# Fitting a minibinder to sporulation protein YabP

A phenylalanine stands out on one strand of YabP, a sporulation protein from Carboxydocella. Its ring and the aliphatic side chains nearby form a hydrophobic patch, which an 87-residue minibinder meets with the face of a β-sheet.

Target sequence, possibly a single domain: MESKKTVTGQRLEVLNREEVIITGVEHVDSFDEQVISLKTNLGNLILKGEGLNITQLNMEEGKLVVQGYLYSLTYAETKGGKSKGIFDKLLK

Starting binder: GPDIEYEIESVQIIKGKKKYLYALRLKVKKGGKVYDVYAVAYVDKKTKKFEININVYEDGYDDDNLLSEEELEEIVKEAVKEIEKEQ

Predicted complex (target, then binder):
């Protein structure tokens, strides 16, 4: 048990739109200074901003800290699987 | 050197468009003290230039860190280069 506590929830903290602290992070899918795409225990999460820089990342605890100026923070989920049907079958 | 030792406790590698990101946990020993060092290192795919963010912890209290910023950055760079040899 590398981590004894289960991260069953998620916390999002935005400090002065200049620092974002996120728990429940399962994977960082992609990153650059304008967009960070995450997989979390509550779905995919997209951060948009300027000068975004990941300063802490602890995947064992599911914690991510990002600095920069935050424009938006959006949960981006695929509805009902409509858009993935054809590609999903081809990849299988 | 002989007065600084480290071990890589964990590593996660994330591929970005232009950079790799290495999330490291290191155990660093200097002057009889042991530090938990958490680092995020960006490495440019083309230039190989590093951008490093480091967080250092010792025994649950804040104390003057015996490790200089320069020493910590070199340790992180060395650790990343070692990891890259295994990739």
């Amino acid at each position: 048990m590398e981590s004894k506590k289960t991260v069953t929830g998620q916390r999002l903290e935005v400090l002065n739109r200049e620092e974002v602290i996120i728990t429940g992070v399962e994977h960082v899918d992609s990153f650059d200074e304008q967009v960070i795409s995450l997989k979390t225990n509550l779905g995919n999460l997209i951060l948009k901003g300027e000068g975004l820089n990941i300063t802490q990342l602890n995947m064992e605890e599911g914690k991510l800290v990002v600095q920069g100026y935050l424009y938006s923070l959006t949960y981006a989920e695929t509805k009902g699987g409509k858009s993935k049907g054809i590609f999903d079958k081809l990849l299988k | 050197g002989p007065d600084i030792e480290y071990e890589i406790e964990s590593v996660q590698i994330i591929k970005g468009k232009k950079k790799y990101l290495y999330a490291l946990r290191l155990k660093v020993k200097k002057g009889g003290k042991v530090y938990d060092v958490y680092a995020v290192a960006y490495v440019d795919k083309k230039t190989k230039k590093f951008e490093i963010n480091i967080n250092v912890y010792e025994d649950g209290y804040d104390d003057d860190n015996l490790l200089s910023e320069e020493e910590l950055e070199e340790i992180v760079k060395e650790a990343v280069k070692e990891i890259e040899k295994e990739q």

All structures and outcomes here are computed, and none has been confirmed by experiment.

That phenylalanine is the target's Phe31, and the binder's Ile14, Lys19, Leu21 and Tyr42 gather around it. The binder's Val40 lies along the target strand from Ile54 to Leu57, while its Lys17 forms a salt bridge with the target's Asp32. Each trial edits the best design so far, called the incumbent, and is compared with it. Edited residues always belong to the binder.

## The sheet facing the target's Phe31

Trial 1 puts leucine in place of Lys19 and valine in place of Tyr20, both on the second strand. With these installed, the binder is predicted to prove inferior. Leu19 rests against the target's Phe31 as the lysine does, while Val20 gives up the tyrosine's faint contact with that ring. These small differences do not explain the decline, and the starting design remains the incumbent.

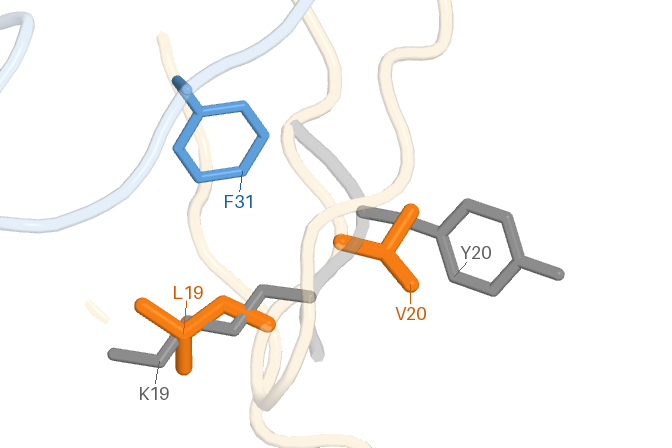
Leucine in place of Lys19 and valine in place of Tyr20 near the target's Phe31, with old side chains gray, new ones orange and target residues blue. Here and below, any dashes link polar atoms that lie close in one sampled model; the text follows the consensus of the predictions, so the two can differ.

Trial 2 puts serine in place of Tyr38 and tryptophan in place of Tyr42 on the third strand. Under these edits, predicted affinity moves sharply downward, and no reliable complex emerges. In the incumbent, Tyr38 lies against the target's Asn58. Tyr42 touches the target's Phe31, Asn53 and Ile54, and hydrogen-bonds to Asn53 and the Ile54 backbone. Tryptophan probably cannot reproduce that polar geometry, though the serine may also contribute.

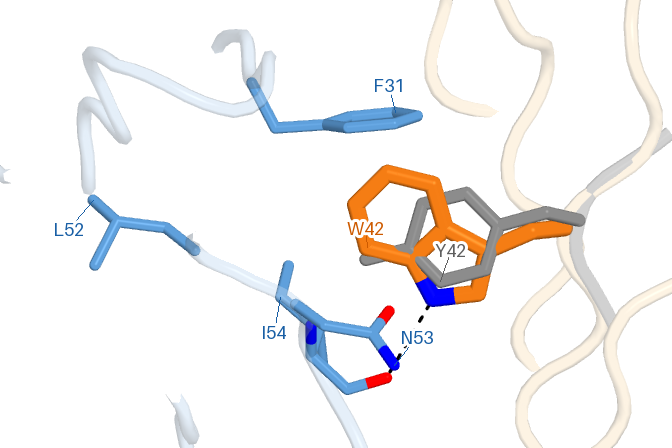
Tryptophan in place of Tyr42, with the target's Phe31, Leu52, Asn53 and Ile54.

Trial 3 puts glutamine in place of Ala23, lysine in place of Arg25 and glutamate in place of Tyr42. With these in place, the target is expected to be engaged far worse than by the incumbent. The binder's position becomes uncertain. On the second strand, Ala23 normally meets the target's Leu57, and Arg25 only grazes its Glu60. Crowding the leucine with a polar group, or trading an aromatic ring for a charge beside the hydrophobic patch, could each be costly.

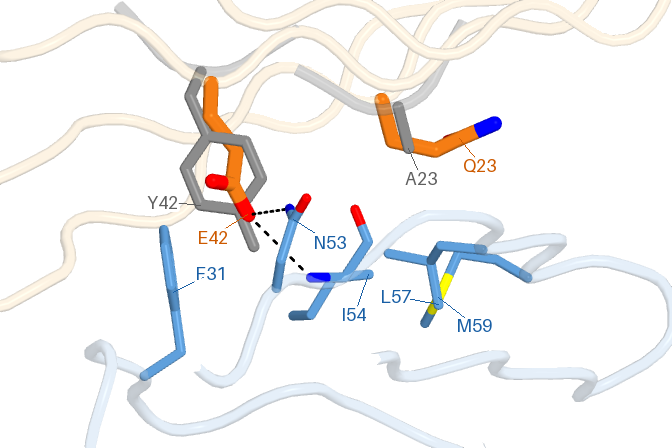
Glutamate in place of Tyr42 and glutamine in place of Ala23, with the target's Phe31, Asn53, Ile54, Leu57 and Met59.

Trial 4 puts leucine in place of Ile14, on the first strand, and methionine in place of Leu21, on the second. With this pair installed, the modelled binder proves inferior. Position 14 still meets the target's Val28 and Phe31, and position 21 its Phe31 and Ile54. However, the binder's Lys19 loses Phe31 and its Val40 loses Ile54. Even conservative hydrophobic swaps seem able to disturb their neighbours' fit.

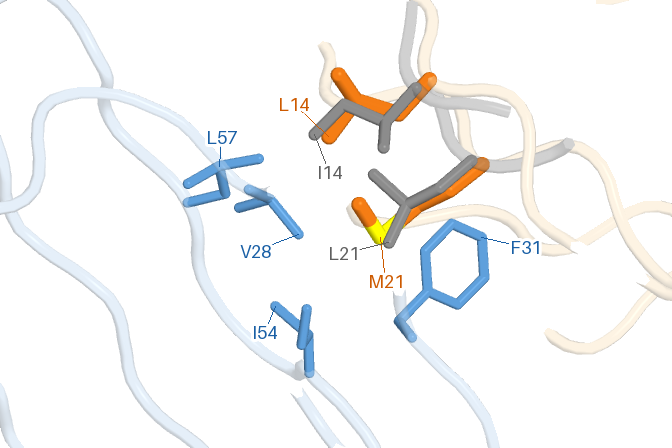
Leucine in place of Ile14 and methionine in place of Leu21, with the target's Val28, Phe31, Ile54 and Leu57.

Trial 5 puts tryptophan in place of Ile14 and leucine in place of Gly16. Under these edits, computed affinity falls steeply, and the binder finds no dependable placement. Tryptophan may be too large for the space that Ile14 occupies against the target's Val28 and Phe31. Gly16 only brushes Phe31, but it sits in a loop, where glycine can allow a turn that other residues resist.

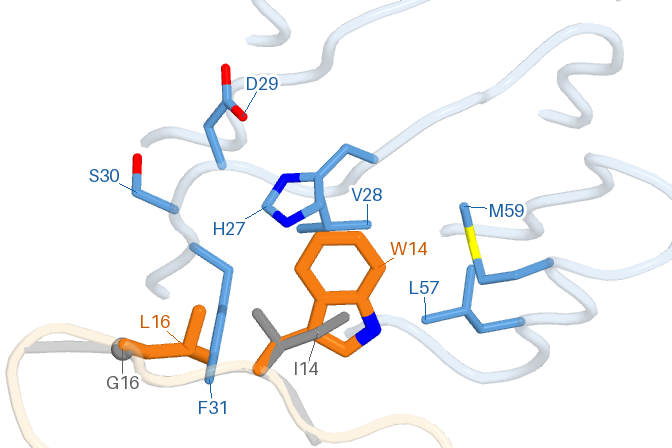
Tryptophan in place of Ile14 and leucine in place of Gly16, overlaid on the incumbent's pose near the target's Val28, Ser30, Phe31 and Leu57.

Trial 6 puts arginine in place of Lys15, aspartate in place of Tyr20 and tyrosine in place of Leu21. With all three in place, predicted engagement of the target is far worse, and the complex is poorly defined. Lys15 and Tyr20 have little contact to lose, whereas Leu21 fits against the target's Phe31 and Ile54. A tyrosine might crowd that spot, and aspartate, a poor strand former, might unsettle the sheet. The starting design still stands.

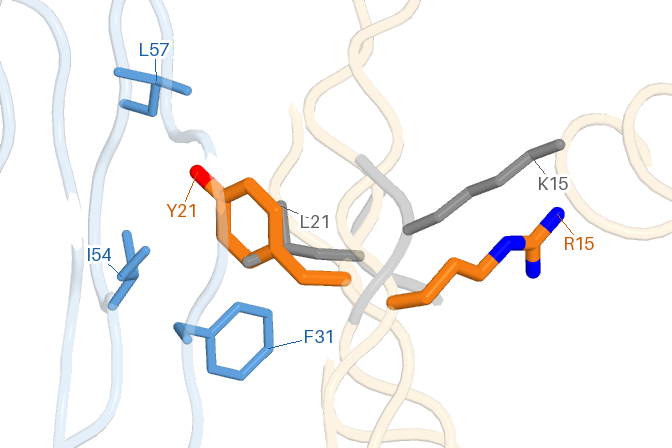
Tyrosine in place of Leu21 and arginine in place of Lys15, with the target's Phe31, Ile54 and Leu57.

## Across the first three binder strands

Trial 7 puts tyrosine in place of both Gln12 and Lys19. With these installed, the binder is predicted to prove superior. On the first strand, Gln12 touches only the target's Met59. Tyr12 spreads across the target's Val28, Leu57 and Met59, and hydrogen-bonds to its His27 and the backbone of Val28. Tyr19 keeps the existing contact with the target's Phe31. The new contacts suggest that a hydrophobic ring with a polar tip suits position 12, although neither edit is tested alone. Both carry forward in the new incumbent.

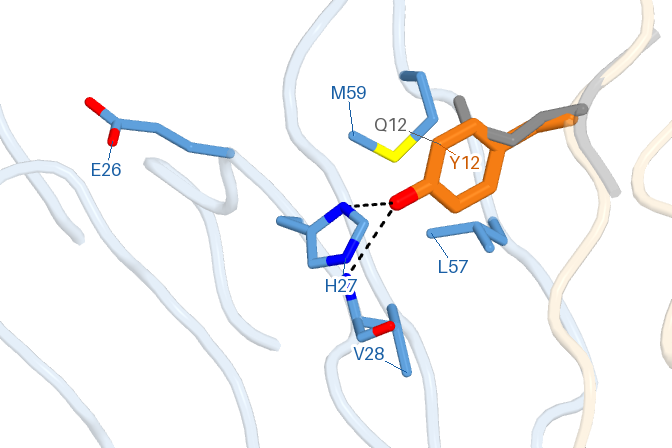
Tyrosine in place of Gln12, with the target's His27, Val28, Leu57 and Met59.

Trial 8 puts arginine in place of Lys33 and phenylalanine in place of Tyr42. Under these edits, modelled affinity moves far downward. Position 33, on the third strand, has no lasting contact with the target in either form. Phe42 still meets the target's Phe31 and Ile54 but cannot hydrogen-bond to its Asn53 or Ile54 backbone. The binder's Tyr12 also loses its bond to the target's Val28 backbone. The missing hydroxyl is the likeliest cause, and the incumbent stays.

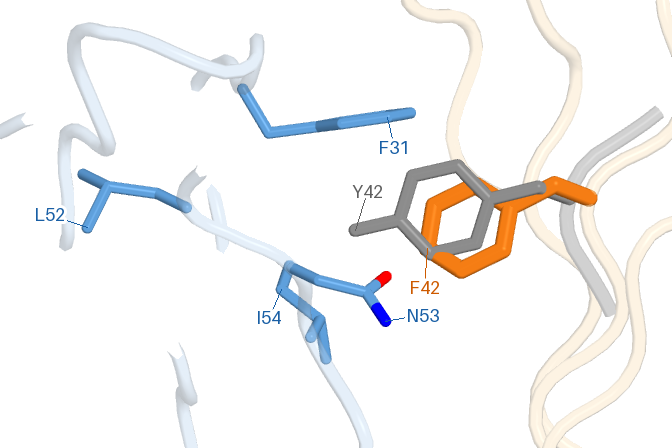
Phenylalanine in place of Tyr42, with the target's Phe31, Leu52, Asn53 and Ile54.

Trial 9 puts glycine in place of Tyr20 and arginine in place of Ala23. With these in place, the target is expected to be engaged much worse than by the incumbent, and no convincing arrangement appears. Arginine brings length and charge to a spot where a methyl group meets the target's Leu57. Glycine removes little direct contact but may loosen the second strand. The two effects cannot be separated.

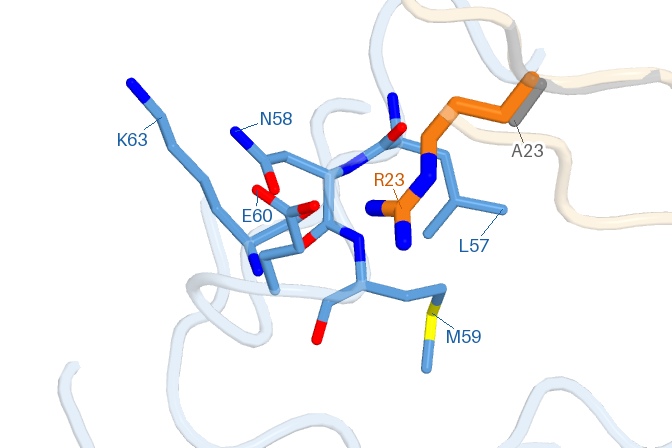
Arginine in place of Ala23, overlaid on the incumbent's pose beside the target's Leu57, Asn58, Met59 and Glu60.

Trial 10 puts phenylalanine in place of both Tyr19 and Leu21, and methionine in place of Tyr38. With these installed, the binder proves far inferior in the prediction. Phe21 reaches the target's Leu57 as well as its Phe31 and Ile54, and Met38 settles against its Asn58. Yet Phe19 now only skims Phe31, and the binder's Val40 loses Ile54. The Val40 loss also accompanies methionine at position 21, suggesting that replacing this leucine disturbs the surrounding fit.

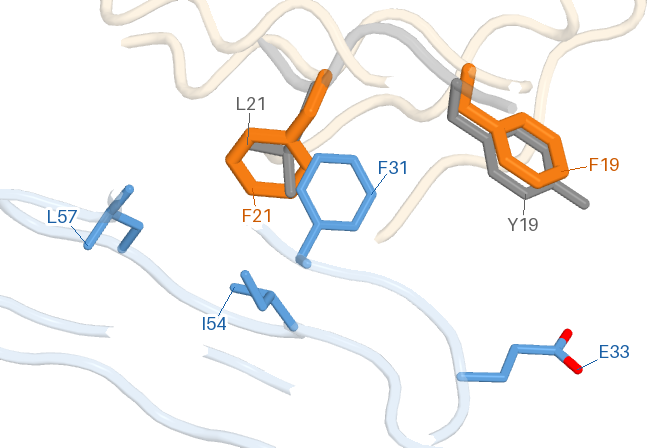
Phenylalanine in place of both Leu21 and Tyr19, with the target's Phe31, Glu33, Ile54 and Leu57.

Trial 11 puts phenylalanine in place of Gly16 and leucine in place of Tyr20. Under these edits, predicted affinity drops heavily, and the docking becomes unreliable. Both original residues touch the target's Phe31 only lightly, so lost contacts explain little. They may matter instead for the shape of the binder's loop and second strand.

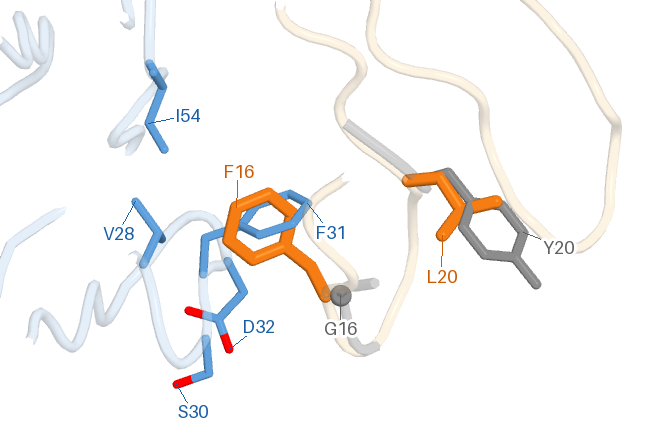
Phenylalanine in place of Gly16 and leucine in place of Tyr20, overlaid on the incumbent's pose near the target's Ser30, Phe31 and Asp32.

Trial 12 puts alanine in place of Ile14 and asparagine in place of both Arg25 and Tyr38. With these in place, the target is predicted to be engaged better than by the incumbent. Ala14 still touches the target's Val28 and Phe31. Asn25 exchanges a salt bridge with the target's Glu60 for a hydrogen bond to its Asn58. Asn38 bonds to the target's Leu57 backbone, whereas the tyrosine only grazes Asn58. The binder's Ser10 also reaches the target's Glu60, and its Lys17 gains a backbone-to-backbone hydrogen bond with Phe31. Shorter side chains may let the surfaces draw closer, though no single edit can claim the gain. All three carry forward.

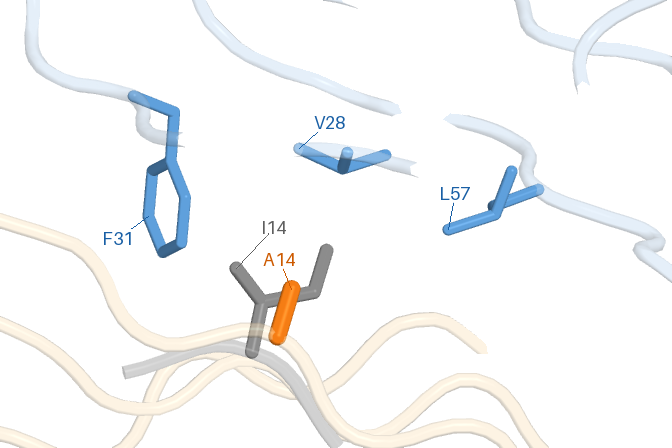
Alanine in place of Ile14, with the target's Val28, Phe31 and Leu57.

## Polar groups along the target's strands

Trial 13 puts serine in place of Ala14, isoleucine in place of Lys17 and phenylalanine in place of Tyr42. With these installed, the binder is expected to prove inferior. Ser14 trades nonpolar contact for a hydrogen bond to the target's Val28 backbone. Ile17 still touches the target's Asp32 but loses the salt bridge and the backbone bond to Phe31. Phe42 again lacks the tyrosine's hydrogen bonds, and the binder's Tyr12 loses its bond to the target's His27. The binder's Asn53 picks up the target's Ile54 backbone, but the gains apparently fail to cover the losses.

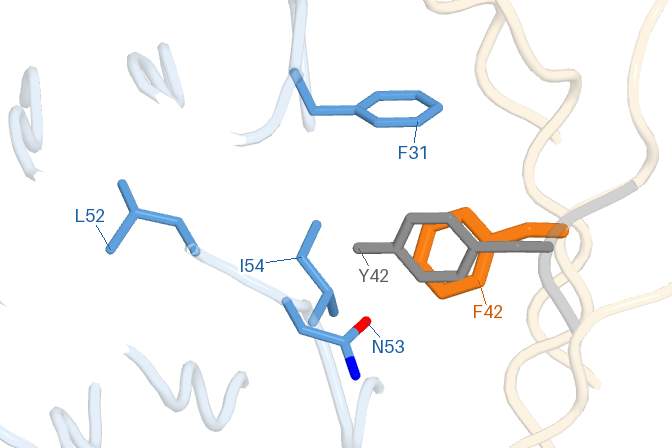
Phenylalanine in place of Tyr42, beside the target's Phe31, Leu52, Asn53 and Ile54.

Trial 14 puts phenylalanine in place of Tyr12, serine in place of Ala23 and glutamate in place of Asn25. Under these edits, computed affinity moves downward. Phe12 covers the same target residues as the tyrosine but forms no hydrogen bond to His27 or Val28. Ser23 stays against the target's Leu57 and adds a bond to its backbone, while Glu25 keeps the bond to its Asn58. Losing the hydroxyl is a plausible cause, as is bringing a negative charge near the target's Glu60.

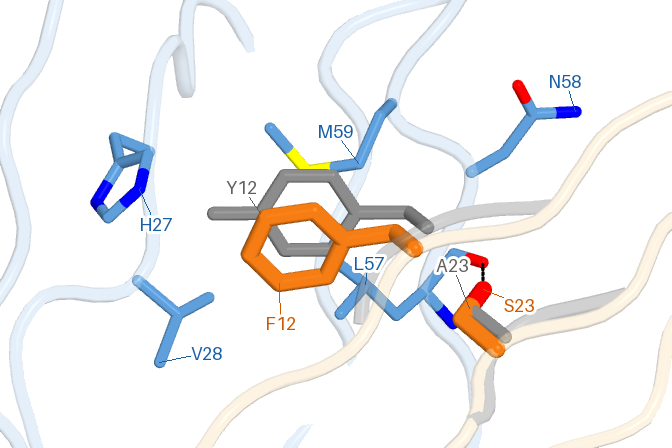
Phenylalanine in place of Tyr12 and serine in place of Ala23, with the target's His27, Val28, Leu57, Asn58 and Met59.

Trial 15 puts proline in place of Gly1 and phenylalanine in place of Tyr42. With these in place, modelled engagement of the target is worse than the incumbent's. Neither terminal residue makes a steady contact. Phe42 keeps only the target's Phe31, losing the bonds to its Asn53 and Ile54, and both Phe42 and the binder's Val40 slip off Ile54. The recurring decline with different companion edits strongly suggests that the Tyr42 hydroxyl matters. The design from trial 12 remains the incumbent.

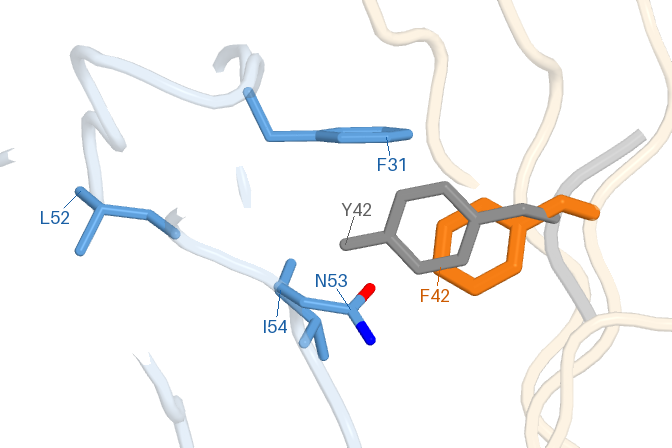
Phenylalanine in place of Tyr42, shown with the target's Phe31, Leu52, Asn53 and Ile54.

## Around the rim

Trial 16 puts threonine in place of both Asn55 and Asp59. With these installed, the binder is predicted to prove about equivalent. On the fourth strand, the threonine touches the target's Gln56 more lightly than the asparagine does, and loop position 59 remains without steady contact. The backbone bond between the binder's Lys17 and the target's Phe31 disappears at no evident cost. Neither edit is kept.

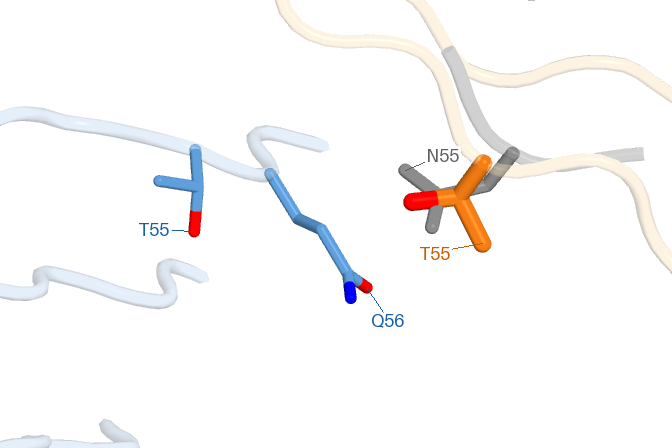
Threonine in place of the binder's Asn55, with the target's Thr55 and Gln56.

Trial 17 puts alanine in place of Lys15 and phenylalanine in place of Tyr19. Under these edits, predicted affinity hardly moves. Position 15 skims the target's Asp29, Ser30 and Phe31 either way, and Phe19 rests on Phe31 as the tyrosine does. This hydroxyl seems dispensable, which shifts suspicion in trial 10 toward its other edits. The incumbent is unchanged.

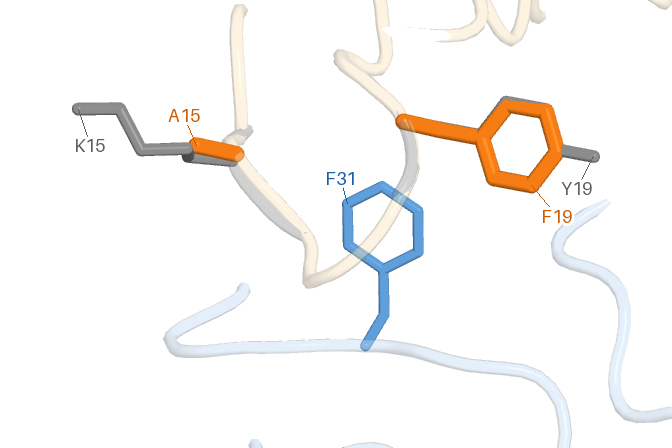
Alanine in place of Lys15 and phenylalanine in place of Tyr19, with the target's Phe31.

Trial 18 puts aspartate in place of Ser10 and leucine in place of Tyr19. With these in place, the target is expected to be engaged worse than by the incumbent. Asp10, on the first strand, keeps the serine's contact with the target's Glu60 but sets two negative charges together, probably causing repulsion. Leu19 still meets the target's Phe31, while the binder's Lys17 loses its backbone bond there. Leucine at position 19 also features in the decline of trial 1, so it may share responsibility.

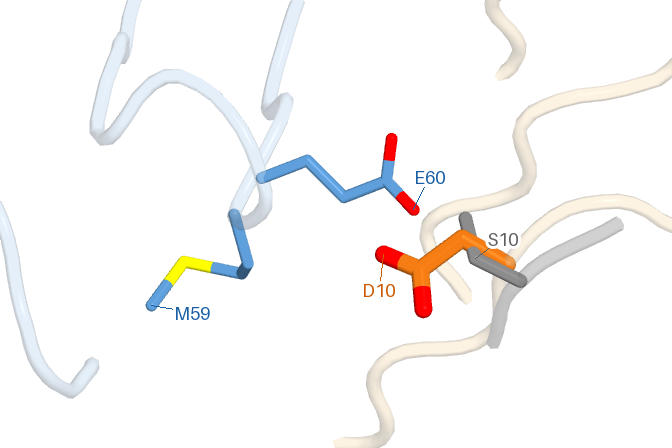
Aspartate in place of Ser10, with the target's Met59 and Glu60.

Trial 19 puts methionine in place of Tyr12 and tryptophan in place of Gly16. With these installed, the computed binder proves far inferior and has no trustworthy placement. Methionine offers neither the broad ring that covers the target's His27, Val28, Leu57 and Met59 nor the hydroxyl that bonds there. Tryptophan adds bulk to a loop position where leucine and phenylalanine also accompany steep losses. Either edit could be responsible.

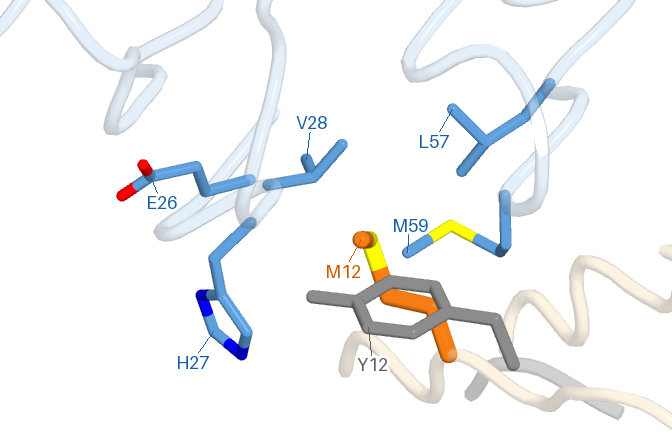
Methionine in place of Tyr12, overlaid on the incumbent's pose with the target's His27, Val28, Leu57 and Met59.

## The assembled interface

The best design overall comes from trial 12, with Tyr12, Ala14, Tyr19, Asn25 and Asn38 as its changes. It is predicted to bind far better than the start, and its interface is modelled with confidence.

Final binder: GPDIEYEIESVYIAKGKKYYLYALNLKVKKGGKVYDVNAVAYVDKKTKKFEININVYEDGYDDDNLLSEEELEEIVKEAVKEIEKEQ

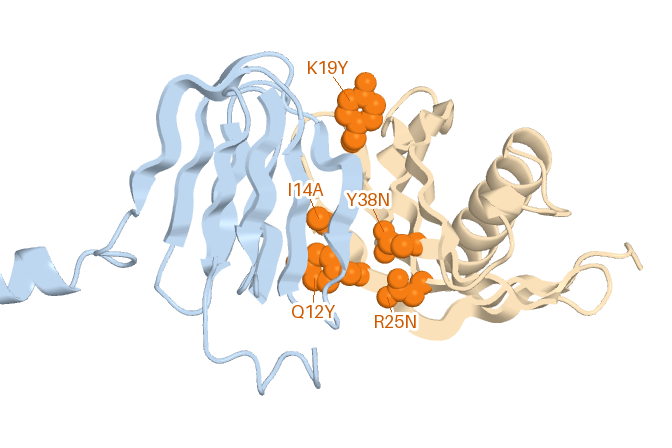
The final complex, with the target pale blue, the binder pale orange and side chains that differ from the start as orange spheres.

The predictions favor a binder that covers YabP's hydrophobic patch between two tyrosines, each using both ring and hydroxyl. The binder's Tyr42 meets the target's Phe31 and Ile54 and bonds to its Asn53 and Ile54 backbone. The binder's Tyr12 covers the target's Val28, Leu57 and Met59 and bonds to its His27 and Val28 backbone.

Between them, the favored binder side chains are compact and nonpolar: alanine at 14 and 23, leucine at 21 and the unedited valine at 40. Position 19 accepts tyrosine or phenylalanine against the target's Phe31. At the edges, the favored design uses asparagines at 25 and 38 to bond to the target's Asn58 and Leu57 backbone, and lysine at 17 to pair with its Asp32.

Because edits come in groups, the cautions are inferences. The predictions disfavor removing the hydroxyl at binder position 12 or 42, adding bulk at 14, 21 or 23, replacing the binder's Gly16 or Tyr20, and placing an acidic side chain beside the target's Glu60.